Student: The target is a thioredoxin family protein from Brevibacillus: MEELSRTSIANILDPASSGKAAVFIYTPLCGTCKLAARMLEIVEQMLPGLPLYQVNINAMPELAEKWQVTSVPGLYLVERGVIAEKHFALHSVDFLYQQLKSFF

The starting nanobody, numbered sequentially along its chain, is: QVQLQESGGGLVQAGGSLRLSCAASGTTLSFGIMGWYRQAPGKEREFVAAIFESGNIIYADSVKGRFTISRDNAKNTVYLQMNSLKPEDTAVYYCAVFLINGRDGTLKHYWGQGTQVTVSS

Folding the sequences together gives this model.
């Protein structure tokens, strides 16, 4: 997964220029975040080329405020700058595969 | 420690069938995600099918309806039944296992050595 830069976030939030994207919200000392990240790596092996990003929310508090992020881990599915879906129960590769396959 | 051994590849005419097997040792397959991948000469390795710990199954669109993945927990073996084979299915087929350690969050990938499938017209 690619780490989300401030440049990339501007493109994702722009309704005129962006398609669909998925953003994985984490913090560095979060055990469940580490597990969810590994599950998403497996999904990338099954669905190559997804616009799937990760972000350490402590390093991007402006996004935490904009998206009202109150918990980690989180998977935010975004279409044309608007949050279409939020997922917080990231407990299986099967679930994550189905959500990403159906959204993209 | 985990070892995967594929078998069942070979030469077959278009429209024919083959059954691939992947026997595992050093782990119990019901705890992992088992997958089949294939690689044709000059191409990137591509996903074919997977069976999850839950028993749920997914297929790549190119093989859906023709290929069936299954698992025999008593034999610690996963299978790929390939029907209605086409020349485009010609590739080395690899068995893979993905294991996530729930305690420390590490991901382990295990790959077999591959078995050749050749589909002639």
């Amino acid at each position: 997964m690619e780490e989300l830069s401030r440049t990339s976030i501007a493109n994702i939030l722009d309704p005129a220029s962006s398609g669909k994207a998925a953003v994985f919200i984490y913090t560095p000392l979060c055990g469940t975040c580490k597990l969810a990240a590994r599950m998403l790596e497996i999904v990338e092996q099954m669905l190559p080329g997804l616009p799937l990003y990760q972000v350490n929310i402590n390093a991007m508090p402006e996004l935490a405020e904009k998206w009202q992020v109150t918990s980690v881990p989180g998977l935010y599915l975004v279409e044309r700058g608007v949050i279409a879906e939020k997922h917080f129960a990231l407990h299986s590769v099967d679930f994550l595969y189905q959500q990403l396959k159906s959204f993209f | 420690q985990v070892q995967l051994q594929e078998s069942g590849g070979g030469l077959v005419q278009a429209g024919g069938s083959l059954r691939l097997s992947c026997a595992a040792s050093g782990t119990t397959l019901s705890f992992g995600i088992m997958g089949w991948y294939r690689q044709a000469p000059g191409k990137e390795r591509e996903f074919v099918a997977a069976i999850f710990e839950s028993g749920n199954i997914i297929y790549a669109d190119s093989v859906k309806g023709r290929f069936t993945i299954s698992r025999d927990n008593a034999k610690n073996t996963v299978y790929l039944q390939m029907n209605s084979l086409k020349p485009e299915d010609t590739a080395v087929y690899y068995c893979a296992v993905f294991l996530i350690n729930g305690r420390d969050g590490t991901l382990k990938h295990y790959w077999g050595q591959g078995t050749q499938v050749t589909v002639s017209s």

Every structure and outcome here is predicted, and nothing is measured.

Do glycine in place of Phe52 and serine in place of Gly105 tend to improve or spoil binding?

Tutor: Neither, by prediction, so the starting design remains the template. Glycine gives up the CDR2 ring's contacts with the target's Met46, Val93 and Asp94, while Ser105 trades a backbone hydrogen bond to target Arg38 for contact with Lys34. New contacts from the binder's Phe47, Ile58 and Ile100 may compensate.

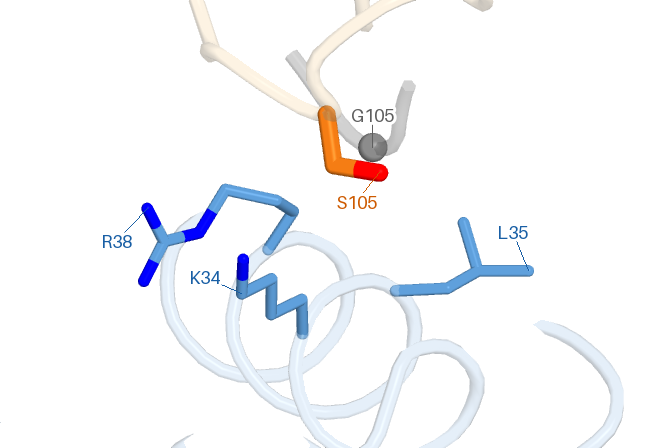
Serine in place of Gly105 near target Lys34, Leu35 and Arg38, with the old residue gray, the new orange and the target blue. Only one of the repeated predictions is pictured each time, with dashes for its possible hydrogen bonds; the text goes by what most predictions agree on, which may be fewer bonds.

Student: Is complex formation favoured or disfavoured by aspartate in place of Gly105 alone?

Tutor: It is predicted to be about unaffected, and the template stays. Asp105 only grazes the target's Lys34, Leu35 and Arg38, forming no salt bridge. The binder's backbone hydrogen bonds to Arg38 and Lys34 disappear, so they seem dispensable.

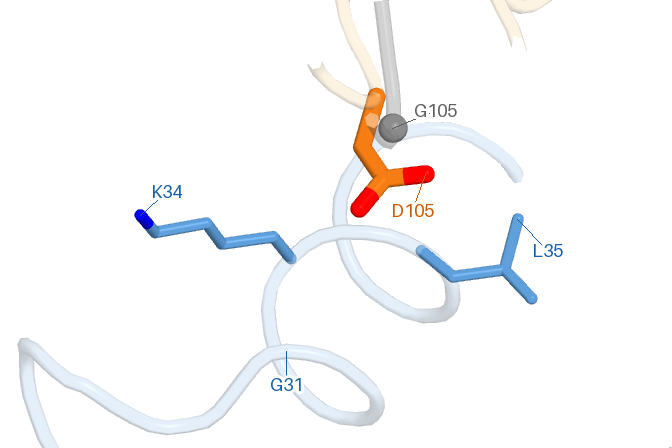
Aspartate in place of Gly105, with target Gly31, Lys34 and Leu35.

Student: I only have budget for improvements. Do valine in place of Gly102 and methionine in place of Leu107 qualify?

Tutor: They don't; predicted binding goes down. In CDR3, Gly102 brushes the target's Leu35, and Leu107 rests against its Arg38, Glu41 and Ile42. The edited binder has no reliable placement, so neither edit can be singled out.

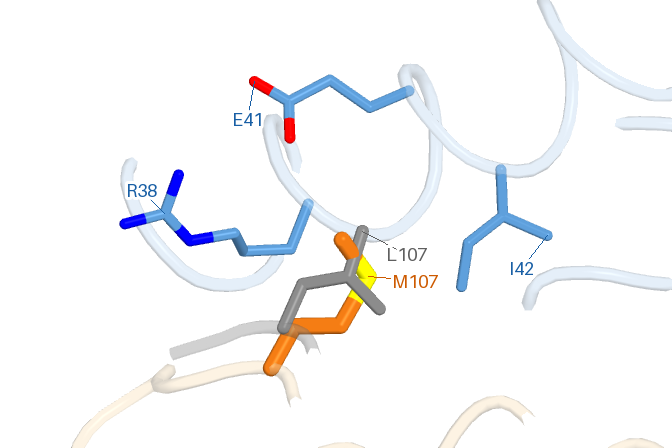
Methionine in place of Leu107, with target Arg38, Glu41 and Ile42.

Student: Does tyrosine in place of Phe52 improve binding, or is it a liability?

Tutor: It's a large predicted liability, leaving no trustworthy model of the complex. Phe52 sits against the target's Met46, Val93 and Asp94. Since glycine is tolerated there alongside Ser105, I infer that the added hydroxyl is crowded or buried without a partner, which could cost more than a cavity.

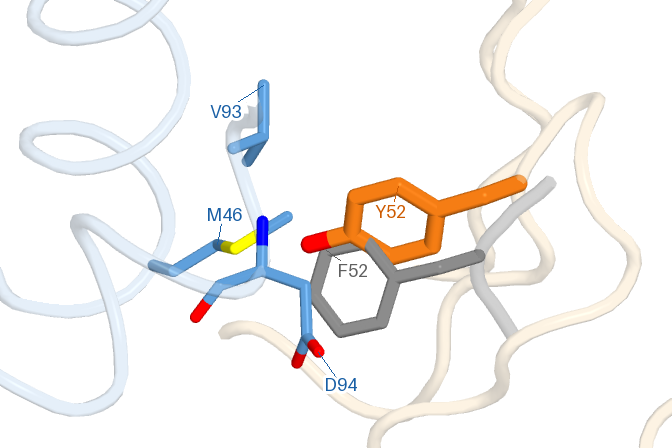
Tyrosine in place of Phe52, with target Met46, Val93 and Asp94.

Student: Would proline in place of Ile100 with leucine in place of Gly105 count as affinity maturation?

Tutor: No, predicted affinity erodes, and the binder's position becomes uncertain. In the template, Ile100 lies against the target's Arg38, Met39 and Ile42, and the Gly105 backbone hydrogen-bonds to Arg38. Proline could distort CDR3, but leucine may contribute too.

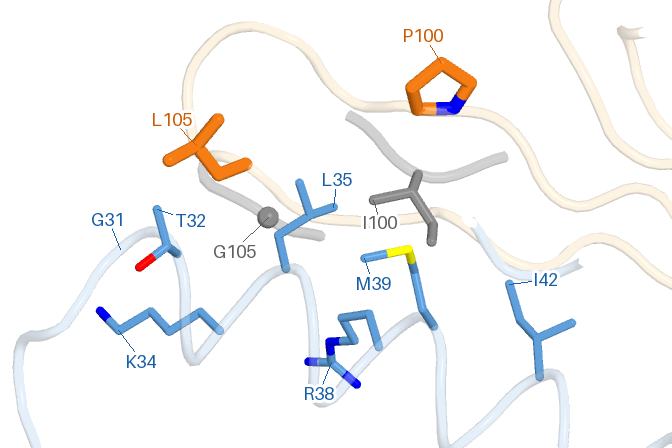
Proline in place of Ile100 and leucine in place of Gly105, with target residues including Leu35, Arg38, Met39 and Ile42.

Student: Does tyrosine in place of Ile58 tend to help or spoil binding?

Tutor: It tends to spoil it in the predictions, which settle on no dependable arrangement. Ile58, in CDR2, nestles against the target's Met46 and Tyr97. A longer, polar-tipped ring may not fit that hydrophobic spot.

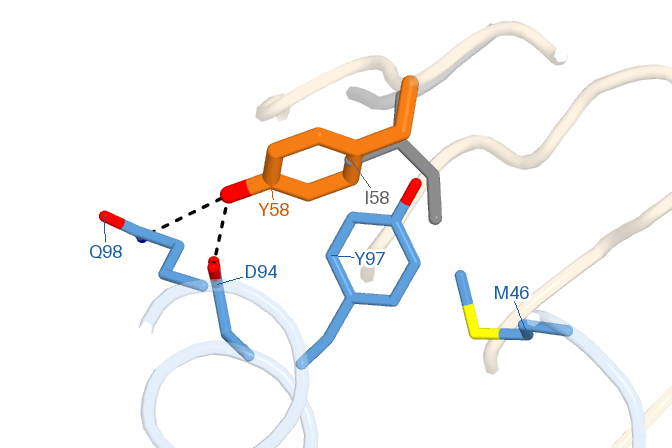
Tyrosine in place of Ile58, with target Met46, Asp94, Tyr97 and Gln98.

Student: Is the complex favoured or disfavoured by tyrosine in place of Asn56?

Tutor: Neither, as computed, so the template is unchanged. This CDR2 position exchanges a hydrogen bond to the target's Asp94 for ring contact with Asp94 and Gln98. It apparently has room for bulk, but the trade brings no clear gain.

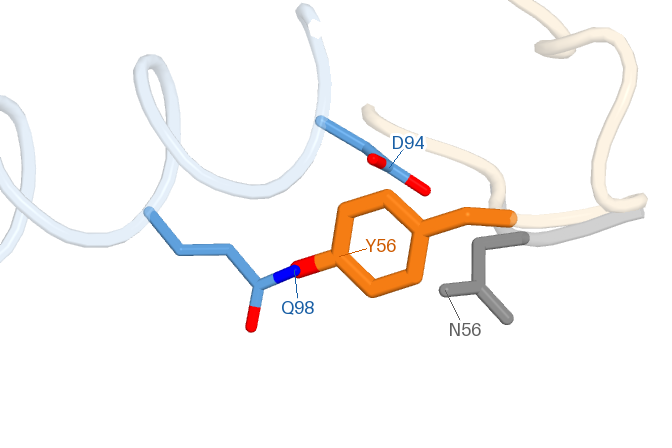
Tyrosine in place of Asn56, with target Asp94 and Gln98.

Student: Do arginine in place of Asn56 and aspartate in place of Gly105 earn a place in my budget?

Tutor: They do; predicted binding goes up, and both enter the template. Arg56 replaces the hydrogen bond to target Asp94 with a salt bridge and also hydrogen-bonds to Gln98. Asp105 now touches target Leu35. Elsewhere, the binder's Tyr37 gains a hydrogen bond to Gln45, while its Asp61 loses a salt bridge to Lys101. Asp105 alone is neutral, so arginine's charge and reach probably drive the gain, though the edits could cooperate.

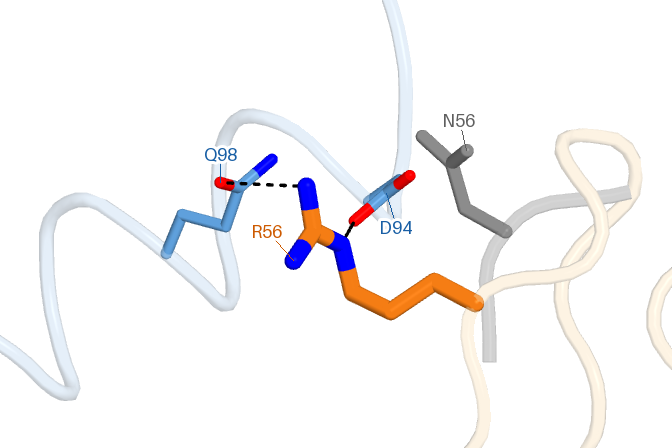
Arginine in place of Asn56, with target Asp94 and Gln98.

Student: Are tyrosine in place of Phe52 and phenylalanine in place of Thr106 an improvement or a liability?

Tutor: A large liability by prediction, with no credible docking. Phe52 in this template also reaches the target's Tyr97, whereas Thr106 only skims its Leu35. Tyr52 alone is very damaging in the starting design and could explain this, leaving the effect of Phe106 unknown.

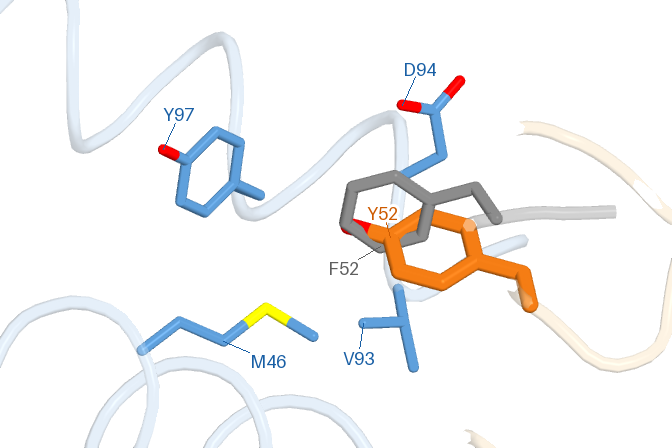
Tyrosine in place of Phe52, with target Met46, Val93, Asp94 and Tyr97.

Student: Would histidine in place of Gly102 mature affinity?

Tutor: Yes, predicted affinity rises greatly, and His102 joins the template. Gly102 has no lasting target contact here. Histidine leans against the target's loop residue His91 and hydrogen-bonds to its backbone, while the binder's Asp105 gains contact with Gly31 and Thr32. A ring that can also hydrogen-bond seems to give CDR3 an extra anchor.

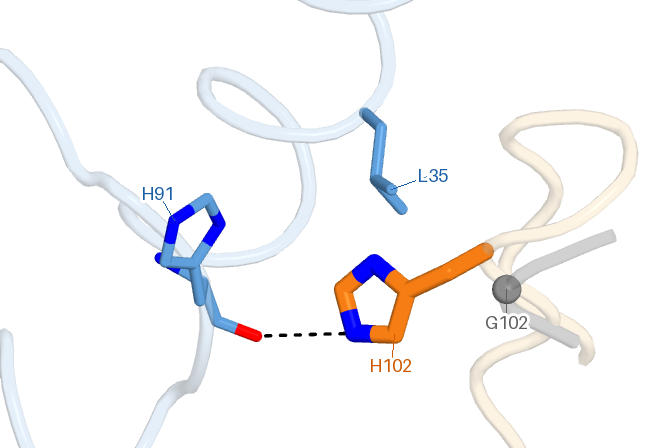
Histidine in place of Gly102, with target Leu35 and His91.

Student: Do threonine in place of Ile33 and aspartate in place of Asn101 tend to improve or spoil binding?

Tutor: They are expected to spoil it badly. Ile33, in CDR1, covers the target's Val93, while the smaller, polar threonine only brushes Met46. Position 101 makes no steady contact either way, yet neighbouring His102 loses its hold on target His91. Lost hydrophobic contact, a disturbed CDR3 or both could be responsible.

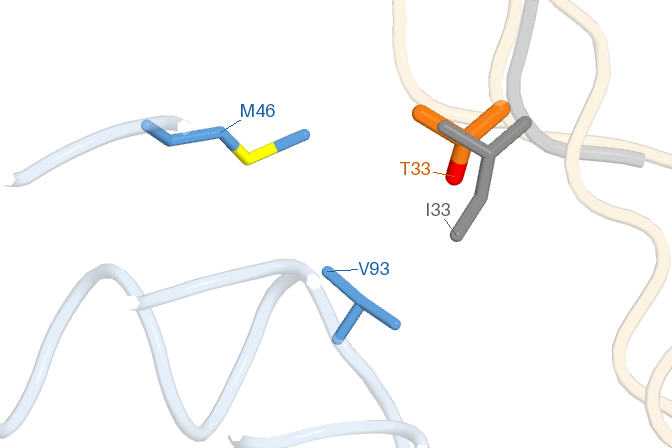
Threonine in place of Ile33, with target Met46 and Val93.

Student: Is complex formation favoured by phenylalanine in place of Ser54 and proline in place of Thr106?

Tutor: It is strongly disfavoured in the model. Ser54, in CDR2, hydrogen-bonds to the target's Asp94; phenylalanine cannot, and meets Ser92 instead. Pro106 grazes target Arg38 rather than Leu35. The binder shifts, and despite some new hydrogen bonds, Arg56 loses its packing against Gln98 and Ile58 leaves Met46. Either edit might cause that shift.

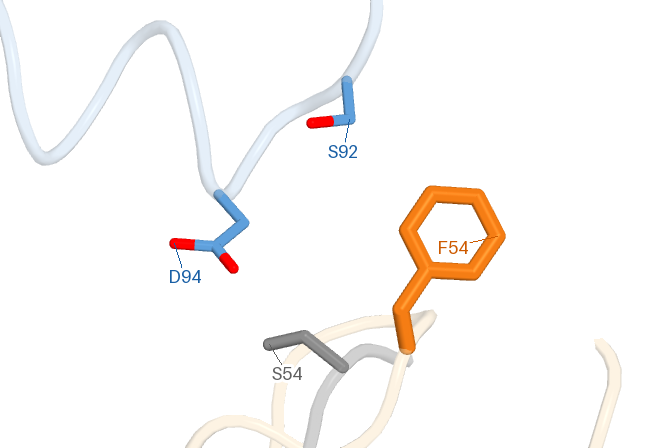
Phenylalanine in place of Ser54, with target Ser92 and Asp94.

Student: Do valine in place of Thr106 and aspartate in place of His109 qualify for my budget?

Tutor: They qualify; computed binding goes up, and the template takes both. His109 hardly reaches the target's Ile42, whereas Asp109 forms a salt bridge with its Arg38. Val106 skims target Leu35 just as threonine does. The charge pair is the likelier explanation, although neither edit appears alone.

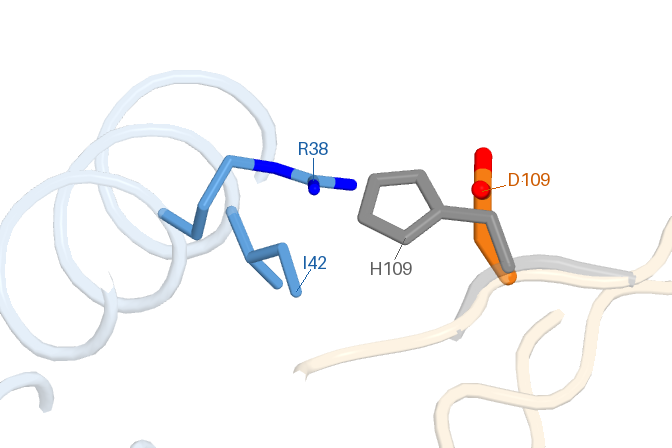
Aspartate in place of His109, with target Arg38 and Ile42.

Student: Do valine in place of Met34 and proline in place of Glu53 improve binding, or are they a liability?

Tutor: A predicted liability. Neither position holds a target contact before or after, although the binder's Phe52 loses touch with target Tyr97. The contacts explain little; the edits may alter how CDR1 and CDR2 are supported.

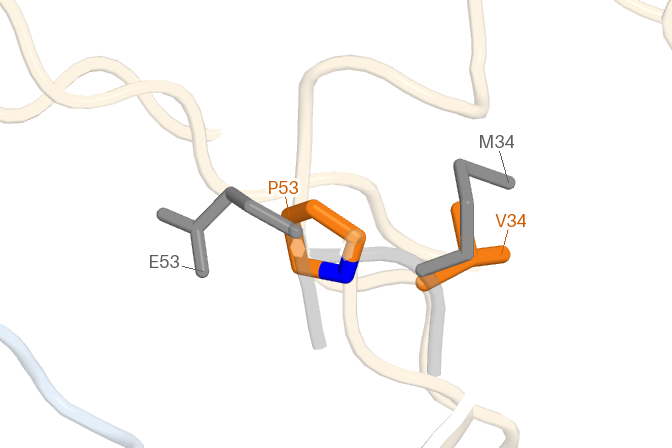
Valine in place of Met34 and proline in place of Glu53, with no target residue close enough to draw.

Student: Is proline in place of Leu29 an affinity-maturing edit?

Tutor: No, predicted affinity stays about flat, and the template keeps leucine. Neither residue engages the target from this CDR1 position, which probably explains the tolerance.

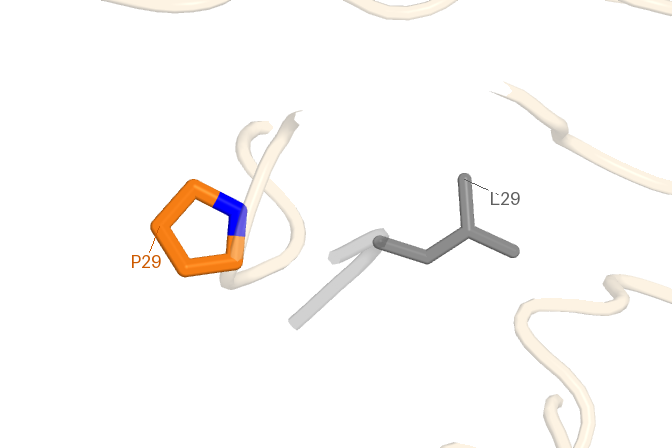
Proline in place of Leu29, with the old binder laid onto the new pose and no target residue close enough to draw.

Student: Does proline in place of Leu29 together with proline in place of Ile100 tend to improve or spoil binding?

Tutor: It tends to spoil predicted binding severely. Pro29 again makes no contact, and Pro100 gives up isoleucine's contacts with the target's Leu35 and Met39. The binder's His102 also lets go of His91, and Asp105 of Gly31. Pro29 alone is neutral, which points to Pro100, probably through lost packing and a reshaped CDR3.

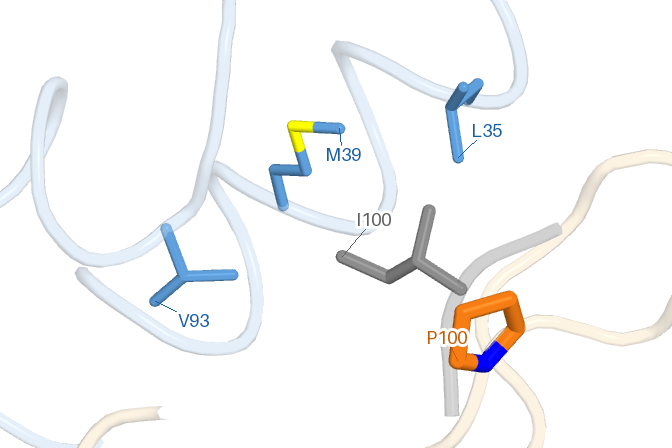
Proline in place of Ile100, with target Leu35, Met39 and Val93.

Student: Which design is best overall?

Tutor: The template carrying Arg56, His102, Asp105, Val106 and Asp109. It is predicted to bind far better than the start, with a confidently modelled interface.

Its sequence is: QVQLQESGGGLVQAGGSLRLSCAASGTTLSFGIMGWYRQAPGKEREFVAAIFESGRIIYADSVKGRFTISRDNAKNTVYLQMNSLKPEDTAVYYCAVFLINHRDDVLKDYWGQGTQVTVSS

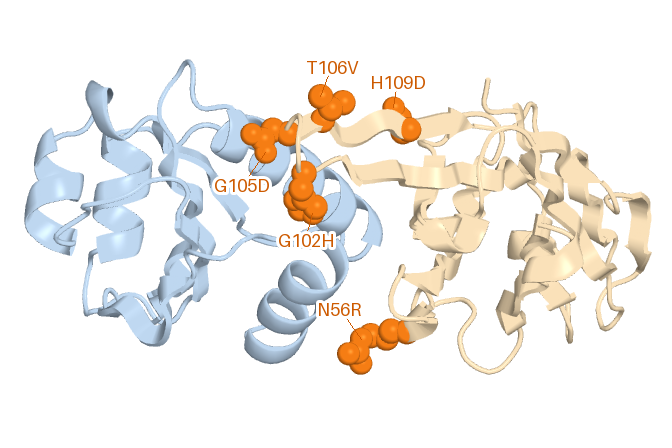
The whole final complex, with the target pale blue, the binder pale orange and side chains that differ from the start as orange spheres.

Student: What does this target want from a binder?

Tutor: The predictions favour hydrophobic side chains against its helices. The binder's Ile33, Phe47, Phe52 and Ile58 cover the target's Met46, Val93 and Tyr97, while Phe98, Ile100 and Leu107 cover Leu35, Met39 and Ile42.

Around these, they favour matched polar partners: binder Arg56 and Ser54 for target Asp94, Asp109 for Arg38, and Tyr37 for Gln45. The largest single-edit gain comes from His102 reaching the target's His91 loop.

They disfavour tyrosine at binder positions 52 and 58, and proline at 100. Thr33, Phe54 and the edits at 34 and 53 are suspect, though seen only in pairs. Position 29 tolerates proline and 105 tolerates serine or aspartate, but neither site shows a predicted gain on its own.